# Mutations in a nanobody designed against a Burkholderiaceae ribosomal subunit interface protein

Target sequence (possibly one domain of the protein): MRRTISDWTFRIMVEIQFENLPQSDAIEAAVNRFVMRLEATLCETTRCRVSVAADASRPVSGGPFFVHIEVDTPEKDLVSDEVSDIDVCVALLNAFHDMQTRARAHMRNERVALSACDRTLAGYRPRA

Starting nanobody sequence: EVQLVESGGGLVQAGGSLRLSCVASGILTDDDIMAWYRQPPGNERDWVATIFDDFIDYADSVKGRFTVSRDNAKNTLYLQMNSLEPEDTATYYCWDYDDDIWGQGTLVTVSS

This is the structural model for those sequences.
Amino acid sequence: MRRTISDWTFRIMVEIQFENLPQSDAIEAAVNRFVMRLEATLCETTRCRVSVAADASRPVSGGPFFVHIEVDTPEKDLVSDEVSDIDVCVALLNAFHDMQTRARAHMRNERVALSACDRTLAGYRPRA
Amino acid sequence: EVQLVESGGGLVQAGGSLRLSCVASGILTDDDIMAWYRQPPGNERDWVATIFDDFIDYADSVKGRFTVSRDNAKNTLYLQMNSLEPEDTATYYCWDYDDDIWGQGTLVTVSS
């Protein structure tokens, strides 16, 4: 019985780095859920790197927290602005929303380019 | 297109309770990422709570007093607000992450 593609291979490698705060299963779960939505938007990605950092002078107890996201696509890397908030959940939410917006814009541009390429591939692909 | 409509706001005394509703025009499931935000008069919009699947989180200022929940059969997101304080006075908005849409907001005024 063939497994689904998502069970077979990683569609995307998710790397989460925690700086100046302890690793958190809750944060990792939230990141994975946001990344699934990015993966659904992007045709092909290989890596999503998420950095979650606390202010070194105020570890653990009240932020601000800083979130930065990088996503590799075949055409170019997408990079979020660094987002900060006193609440780590808000920093995550806003950073991923920014990245989702960038992903949608990227795919709009690629659909236009792919449509032009599709006409070429469908009718005129040479067989050298 | 999904539309969101908040209701349940009003005037309440400090220490009172209100339940806000956000009705979605589309189908809500546990996979939907939904949030409540609020905008105090003359201030920026502040995050209140997020819910998706089993993940629920609250701003520190409302933890223990506010509870977010959803009823997927009614396509409705709720915010139960207890022990209200004058600082909770704001227009409350629900937000859908995937469609990036906001409701019109519902005003909550907490008198001292």

The site is mainly helical. One stretch of the target presents A30, R33, F34 and R37, and another presents C89, V90, L93, F96, H97 and R104, with D87 in a preceding loop. The nanobody's CDR1 and CDR2 meet the first stretch, its framework meets the second, and CDR3 spans both.

All structures and binding changes here are computational predictions, not observations. Residues are numbered sequentially along each chain, without an antibody numbering scheme. Every mutation is in the nanobody, and each mutant is made from and compared with the best design so far, called the template.

## CDR2 and CDR3 across the two helical stretches

The predicted effect of F52→Y + Y58→E on binding is essentially null, and the template is unchanged. In CDR2, F52 lies against target A30 and R33, whereas tyrosine lies against R33 and F34. Framework Y58 only grazes target D87, and glutamate finds no lasting partner. The pair seems to trade one set of contacts for a comparable one.

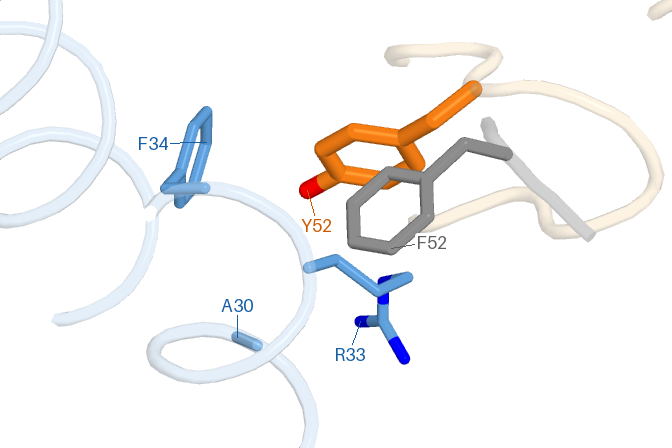
F52→Y beside target A30, R33 and F34, with the old side chain gray, the new one orange and target residues blue. In every panel, a dashed line is a polar contact in that particular model; the text goes by what most predictions agree on, which may be fewer bonds.

Y97→R, compared with the template, is predicted to reduce affinity sharply. This CDR3 tyrosine touches target F34, R37, L93, F96 and H97 and hydrogen-bonds to the F96 backbone. With arginine, no reliable complex is modelled. A positive charge probably suits this largely nonpolar pocket poorly, especially beside target R37.

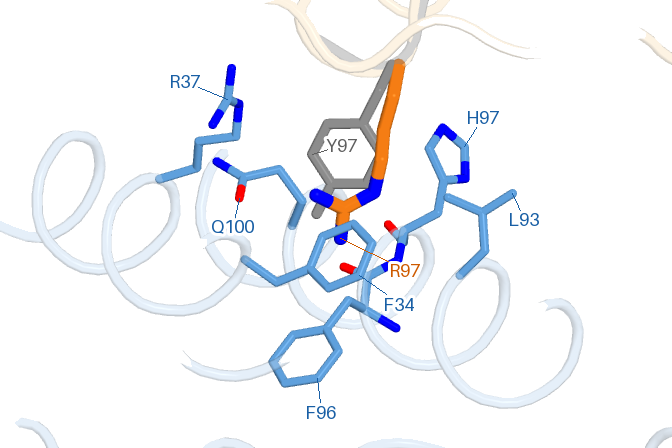
Y97→R, laid onto the template's pose, with target F34, R37, L93, F96, H97 and Q100.

For D53→E + D100→A, the predicted call is much worse. Nanobody D53 forms a salt bridge with target R33, and D100 in CDR3 hydrogen-bonds to target H97. Glutamate keeps the charge at a longer reach, while alanine cannot make the side-chain hydrogen bond. The mutant's placement is uncertain, and the two effects cannot be separated.

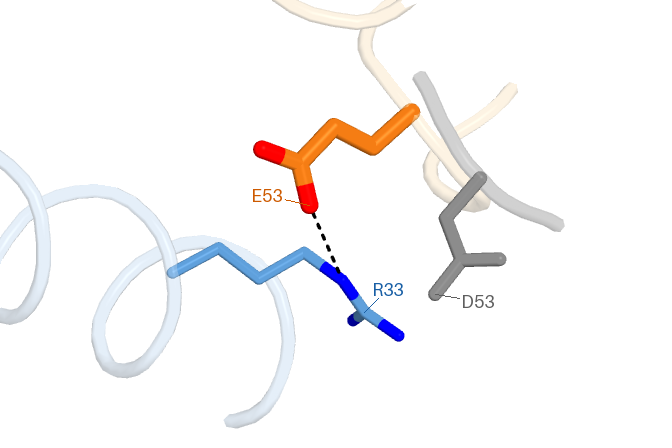
D53→E beside target R33.

The computed effect of T50→L on binding is favorable, and this mutant becomes the template. Threonine in CDR2 scarcely reaches target C89 and L93, but leucine rests against L93. A longer nonpolar side chain plausibly fills space beside this hydrophobic residue. Other contacts adjust: nanobody Y37 leaves L93, F52 moves from target A30 to F34, and D54 gains a salt bridge with target R33.

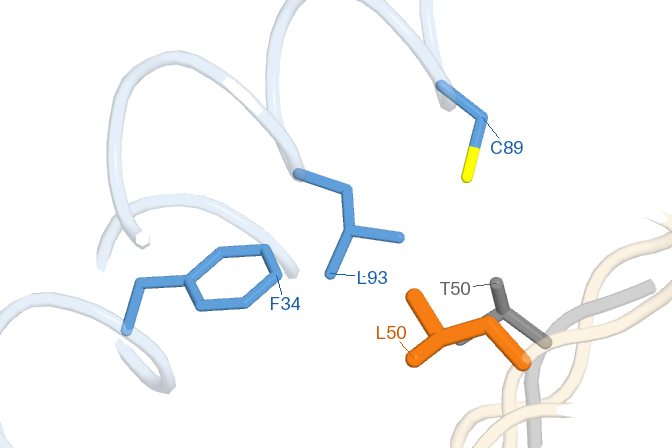
T50→L with target F34, C89 and L93.

D54→E + W95→T is predicted to bind far more weakly than the template. The mutations lengthen the CDR2 aspartate paired with target R33 and remove the CDR3 indole covering target L93 and H97. No dependable pose results. Threonine is probably too small to replace that ring, although the glutamate may also contribute.

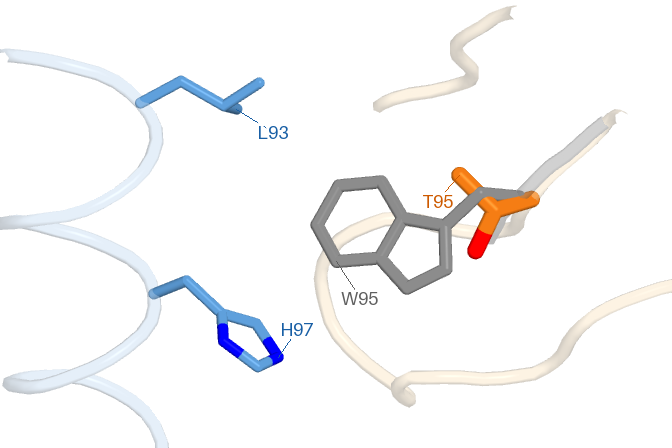
W95→T, laid onto the template's pose, with target L93 and H97.

For F52→L + D53→G, the predicted call is better, and both mutations are carried forward. Nanobody F52 touches target R33 and F34, and leucine adds A30. Glycine gives up the D53 salt bridge with R33, and nanobody D54 loses its own as well, so these charge pairs appear dispensable here. A smaller side chain and a more flexible turn may let CDR2 settle against the helix, but neither mutation is tested alone.

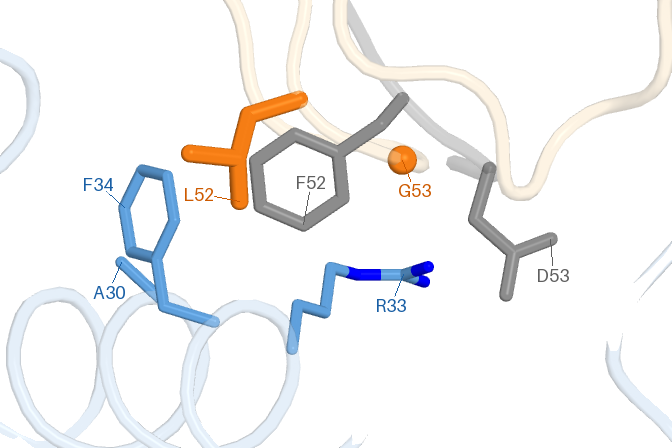
F52→L + D53→G against target A30, R33 and F34.

The modelled effect of L50→R on binding is strongly unfavorable. The nanobody leucine in contact with target L93 gives way to a long, charged side chain, and the complex can no longer be placed with confidence. The likely cost is burial of a charge on a nonpolar surface, which the nearby target D87 does not seem to offset.

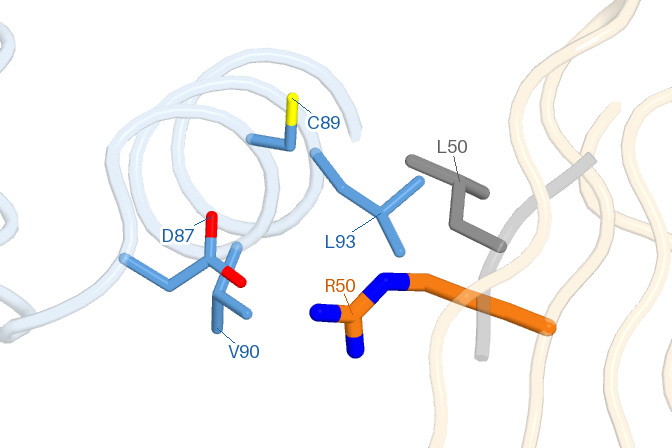
L50→R with target D87, C89, V90 and L93.

## The loops around target R33 and R37

L50→I + D98→Y, relative to the template, is predicted to lower affinity. Isoleucine keeps the contact with target L93. In CDR3, D98 forms a salt bridge with target R37 and a backbone hydrogen bond to R104. Tyrosine retains the backbone bond, lies against R37 and hydrogen-bonds to target T41, but cannot pair charges. That loss may matter even though nanobody D32 now pairs with R37, and the branching of isoleucine could also play a part.

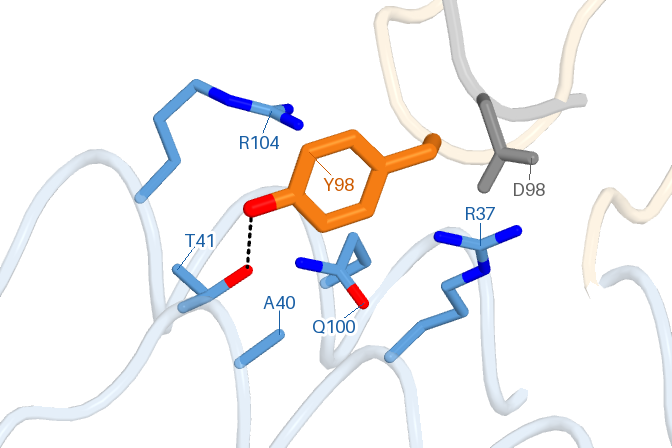
D98→Y with target R37, A40, T41, Q100 and R104.

For G53→K + D98→S, the computed call is much worse. Lysine puts a positive charge near target R33, which glycine hardly touches, and serine removes the negative charge paired with target R37. Both changes could be costly against an arginine-rich face, but the modelled pose is too uncertain to show which matters.

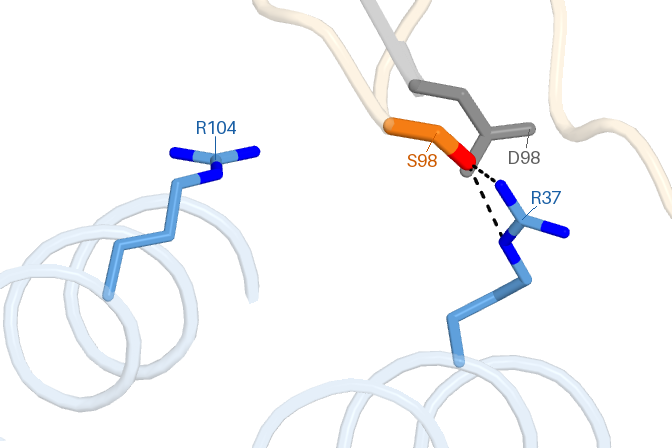
D98→S with target R37 and R104.

The predicted effect of Y97→L + D98→S on binding is markedly unfavorable. Leucine still touches target L93, F96 and H97, but loses F34, R37 and the hydrogen bond to the F96 backbone. Serine replaces the salt bridge to R37 with a hydrogen bond. Nanobody D99 picks up a salt bridge there, while I33 loses its contact with R37 and D31 its backbone bond. The mutant seems to bridge the two helices less completely.

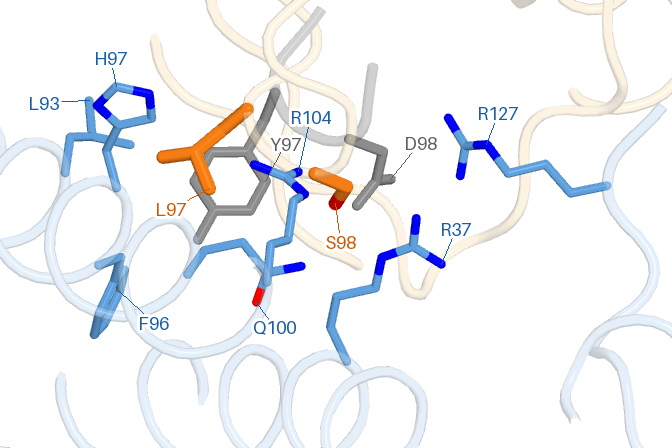
Y97→L + D98→S with target R37, L93, F96, H97, Q100, R104 and R127.

## CDR2 along target A29 to F34

L52→I + F55→I is predicted to enhance affinity over the template and replaces it. Isoleucine at 52 keeps the leucine's contacts with target A30, R33 and F34. At 55, phenylalanine rests on target C89, whereas isoleucine lies on A29 and A30, and nanobody L50 now reaches C89. Compact aliphatic side chains may fit well over the shallow surface that the alanines leave.

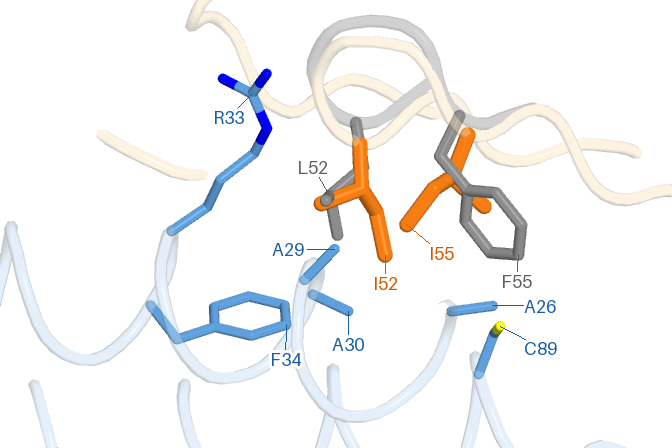
L52→I + F55→I with target A26, A29, A30, R33, F34 and C89.

For I52→Q + D57→G, the predicted call is far worse. Glutamine brings a polar amide to the patch formed by target A30, R33 and F34. Glycine removes a nanobody aspartate that touches target C89 but sits near the like-charged D87. No convincing pose emerges, so any relief of that repulsion is presumably outweighed by lost nonpolar contact or a looser backbone.

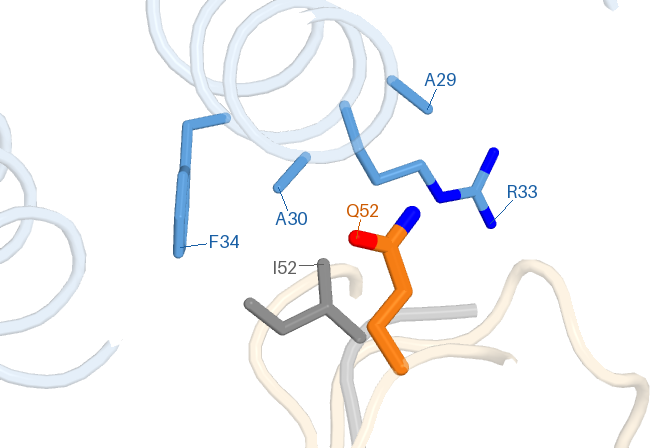
I52→Q with target A29, A30, R33 and F34.

The computed effect of I52→F + D54→E on binding is strongly unfavorable. Phenylalanine touches the same target residues as isoleucine, and glutamate loses the aspartate's marginal contact with target R33. Nanobody L50 leaves target C89, and I55 leaves A29. The ring may crowd the remodelled loop, but earlier templates accommodate it and D54→E appears in another poor mutant, so the cause is unresolved.

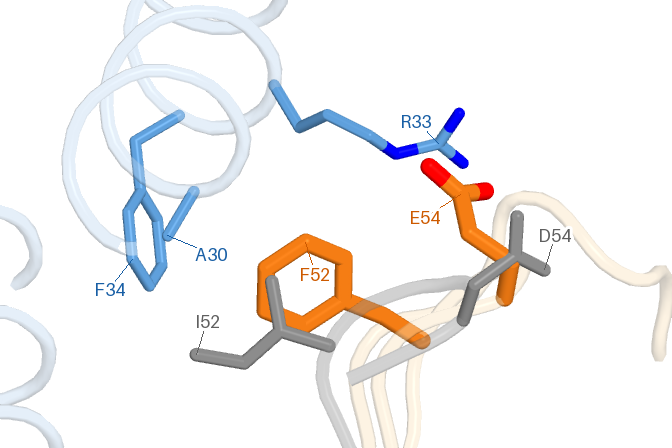
I52→F + D54→E with target A30, R33 and F34.

I52→L, compared with the template, is predicted to preserve affinity, and I52 stays. Leucine keeps target A30 and F34 but not R33. Because this reverses half of L52→I + F55→I at no evident cost, that gain probably comes mainly from F55→I. The contacts do not explain this well, since nanobody I55 here loses both target alanines.

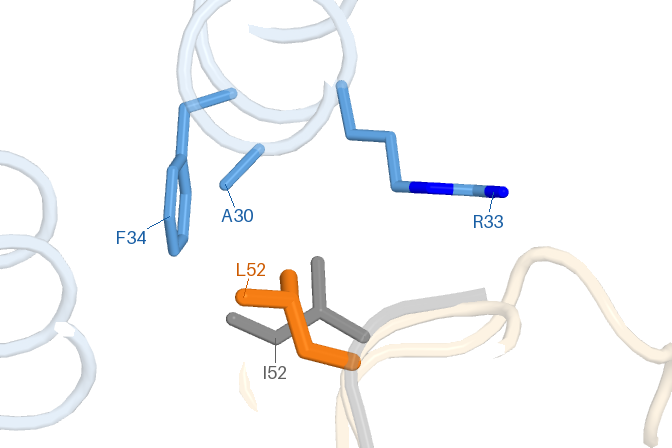
I52→L with target A30, R33 and F34.

## The rim and the core of the interface

For G53→Y + D99→I, the modelled call is worse. Tyrosine adds contact with target R33, while isoleucine in CDR3 loses the aspartate's faint contact with target R127. Nanobody I55 also slips off target A29. A less flexible CDR2 turn or the loss of a negative charge near the target's basic tail could outweigh the new contact.

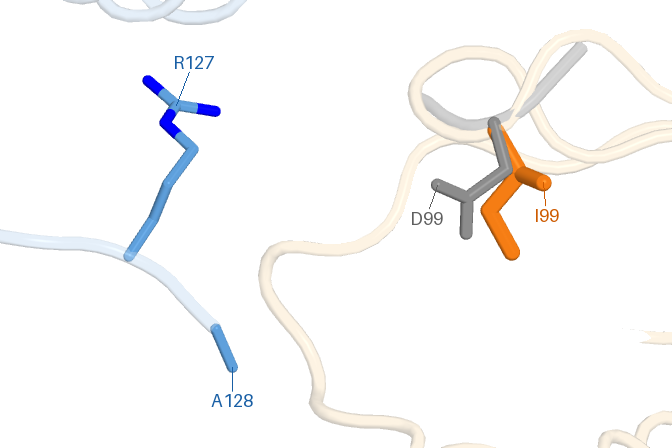
D99→I with target R127 and A128.

The predicted effect of I33→Q + D98→Y on binding is heavily unfavorable. In CDR1, I33 touches target F34 and R37, and glutamine keeps only F34. Tyrosine again forfeits the R37 salt bridge, although it touches target R37, Q100 and R104 and hydrogen-bonds to T41. The nanobody shifts: its D30 and D32 pair with target R37 and R33, while its L50 leaves target L93. New polar contacts apparently fail to compensate for the disturbed core.

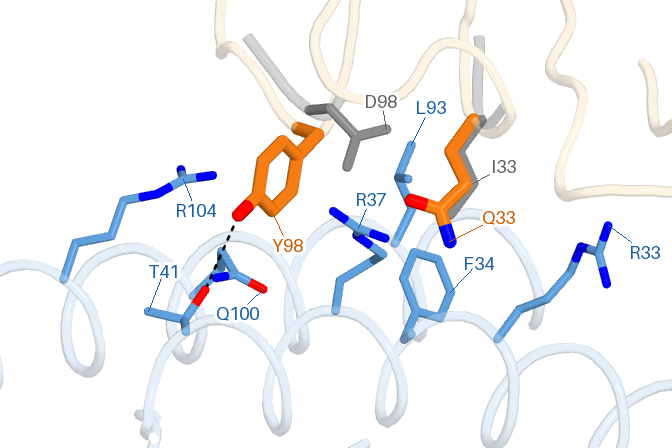
I33→Q + D98→Y with target R33, F34, R37, T41, L93, Q100 and R104.

I55→K is expected to reduce affinity relative to the template. Isoleucine covers target A29 and A30, whereas lysine turns to target C89, which nanobody D57 no longer touches. The alanines offer no partner for a charge, and this position probably prefers a compact nonpolar side chain.

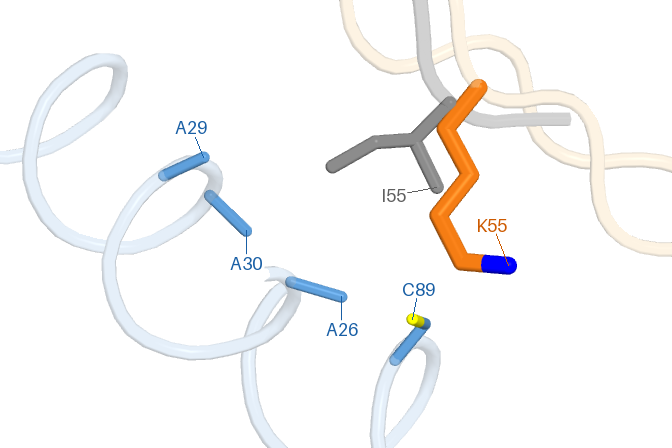
I55→K with target A26, A29, A30 and C89.

For I27→Y + D98→Q, the predicted call is worse. Position 27 in CDR1 only brushes the target's tail with either residue. Glutamine at 98 keeps the backbone hydrogen bond to target R104 but loses R37, as does nanobody I33, while nanobody D32 gains a salt bridge to it. Losing the D98 charge is the more plausible cause, though it is not isolated.

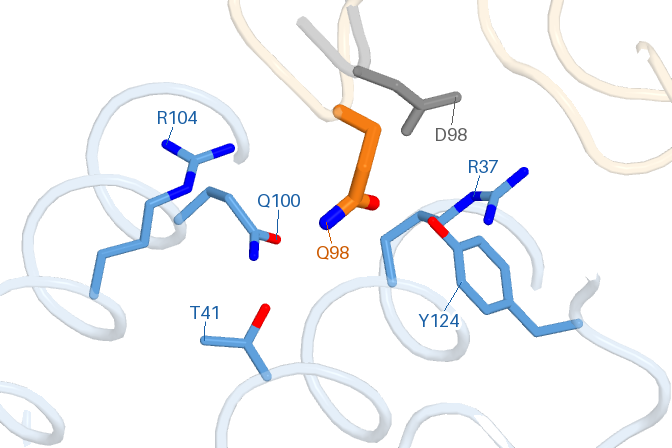
D98→Q with target R37, T41, Q100, R104 and Y124.

The computed effect of D31→Q + Y97→E on binding is severely unfavorable. Glutamine removes the CDR1 charge paired with target R33, and glutamate replaces the ring lodged among target F34, R37, L93, F96 and H97. The binding mode becomes uncertain. Poor filling of that pocket would fit the other mutants at 97, but the lost salt bridge may add to it.

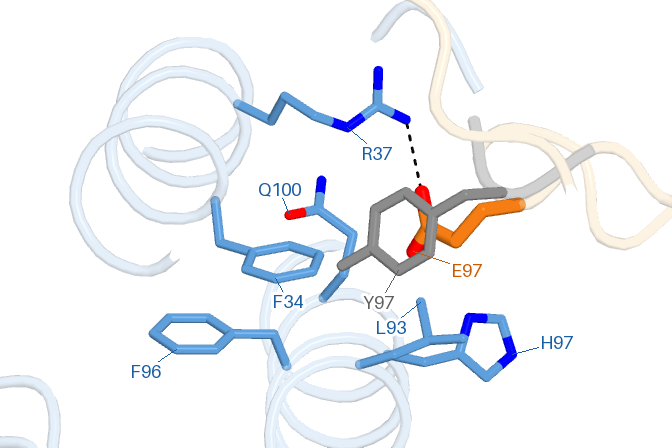
Y97→E with target F34, R37, L93, F96, H97 and Q100.

## The resulting design and the target's preferences

The best design carries T50→L + F52→I + D53→G + F55→I. It has a confidently modelled interface and is predicted to bind far better than the starting nanobody.

Its sequence: EVQLVESGGGLVQAGGSLRLSCVASGILTDDDIMAWYRQPPGNERDWVALIIGDIIDYADSVKGRFTVSRDNAKNTLYLQMNSLEPEDTATYYCWDYDDDIWGQGTLVTVSS

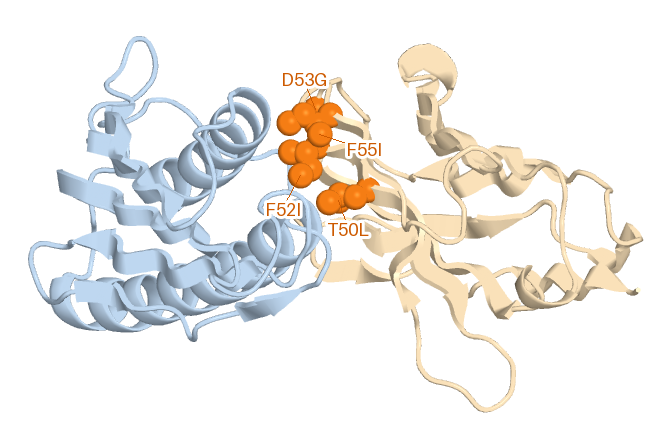
The whole complex, with the target pale blue, the nanobody pale orange and side chains that differ from the start as orange spheres.

The predictions favor a nonpolar center with acidic residues at its edge. Nanobody Y97 spans the two helices and bonds to the backbone of target F96, and every mutant that replaces it fares far worse. Around it, nanobody W95 covers target L93 and H97, I33 meets F34 and R37, and W47 meets D87 and V90.

In CDR2, they favor medium-sized aliphatic side chains: leucine at 50 for target C89 and L93, isoleucine or leucine at 52 for A30 and F34, and isoleucine at 55 beside A29 and A30, together with glycine at 53.

At the edge, the favored design keeps nanobody D31 paired with target R33, D98 with R37, and D100 hydrogen-bonded to H97. Every mutant lacking one of these aspartates is predicted to bind less well, though each carries a second mutation. The predictions argue against positive charge at nanobody positions 50, 55 and 97 and, less directly, against polar substitutions at 33, 52 and 95. Extra peripheral contacts do not appear to repay the loss of core packing.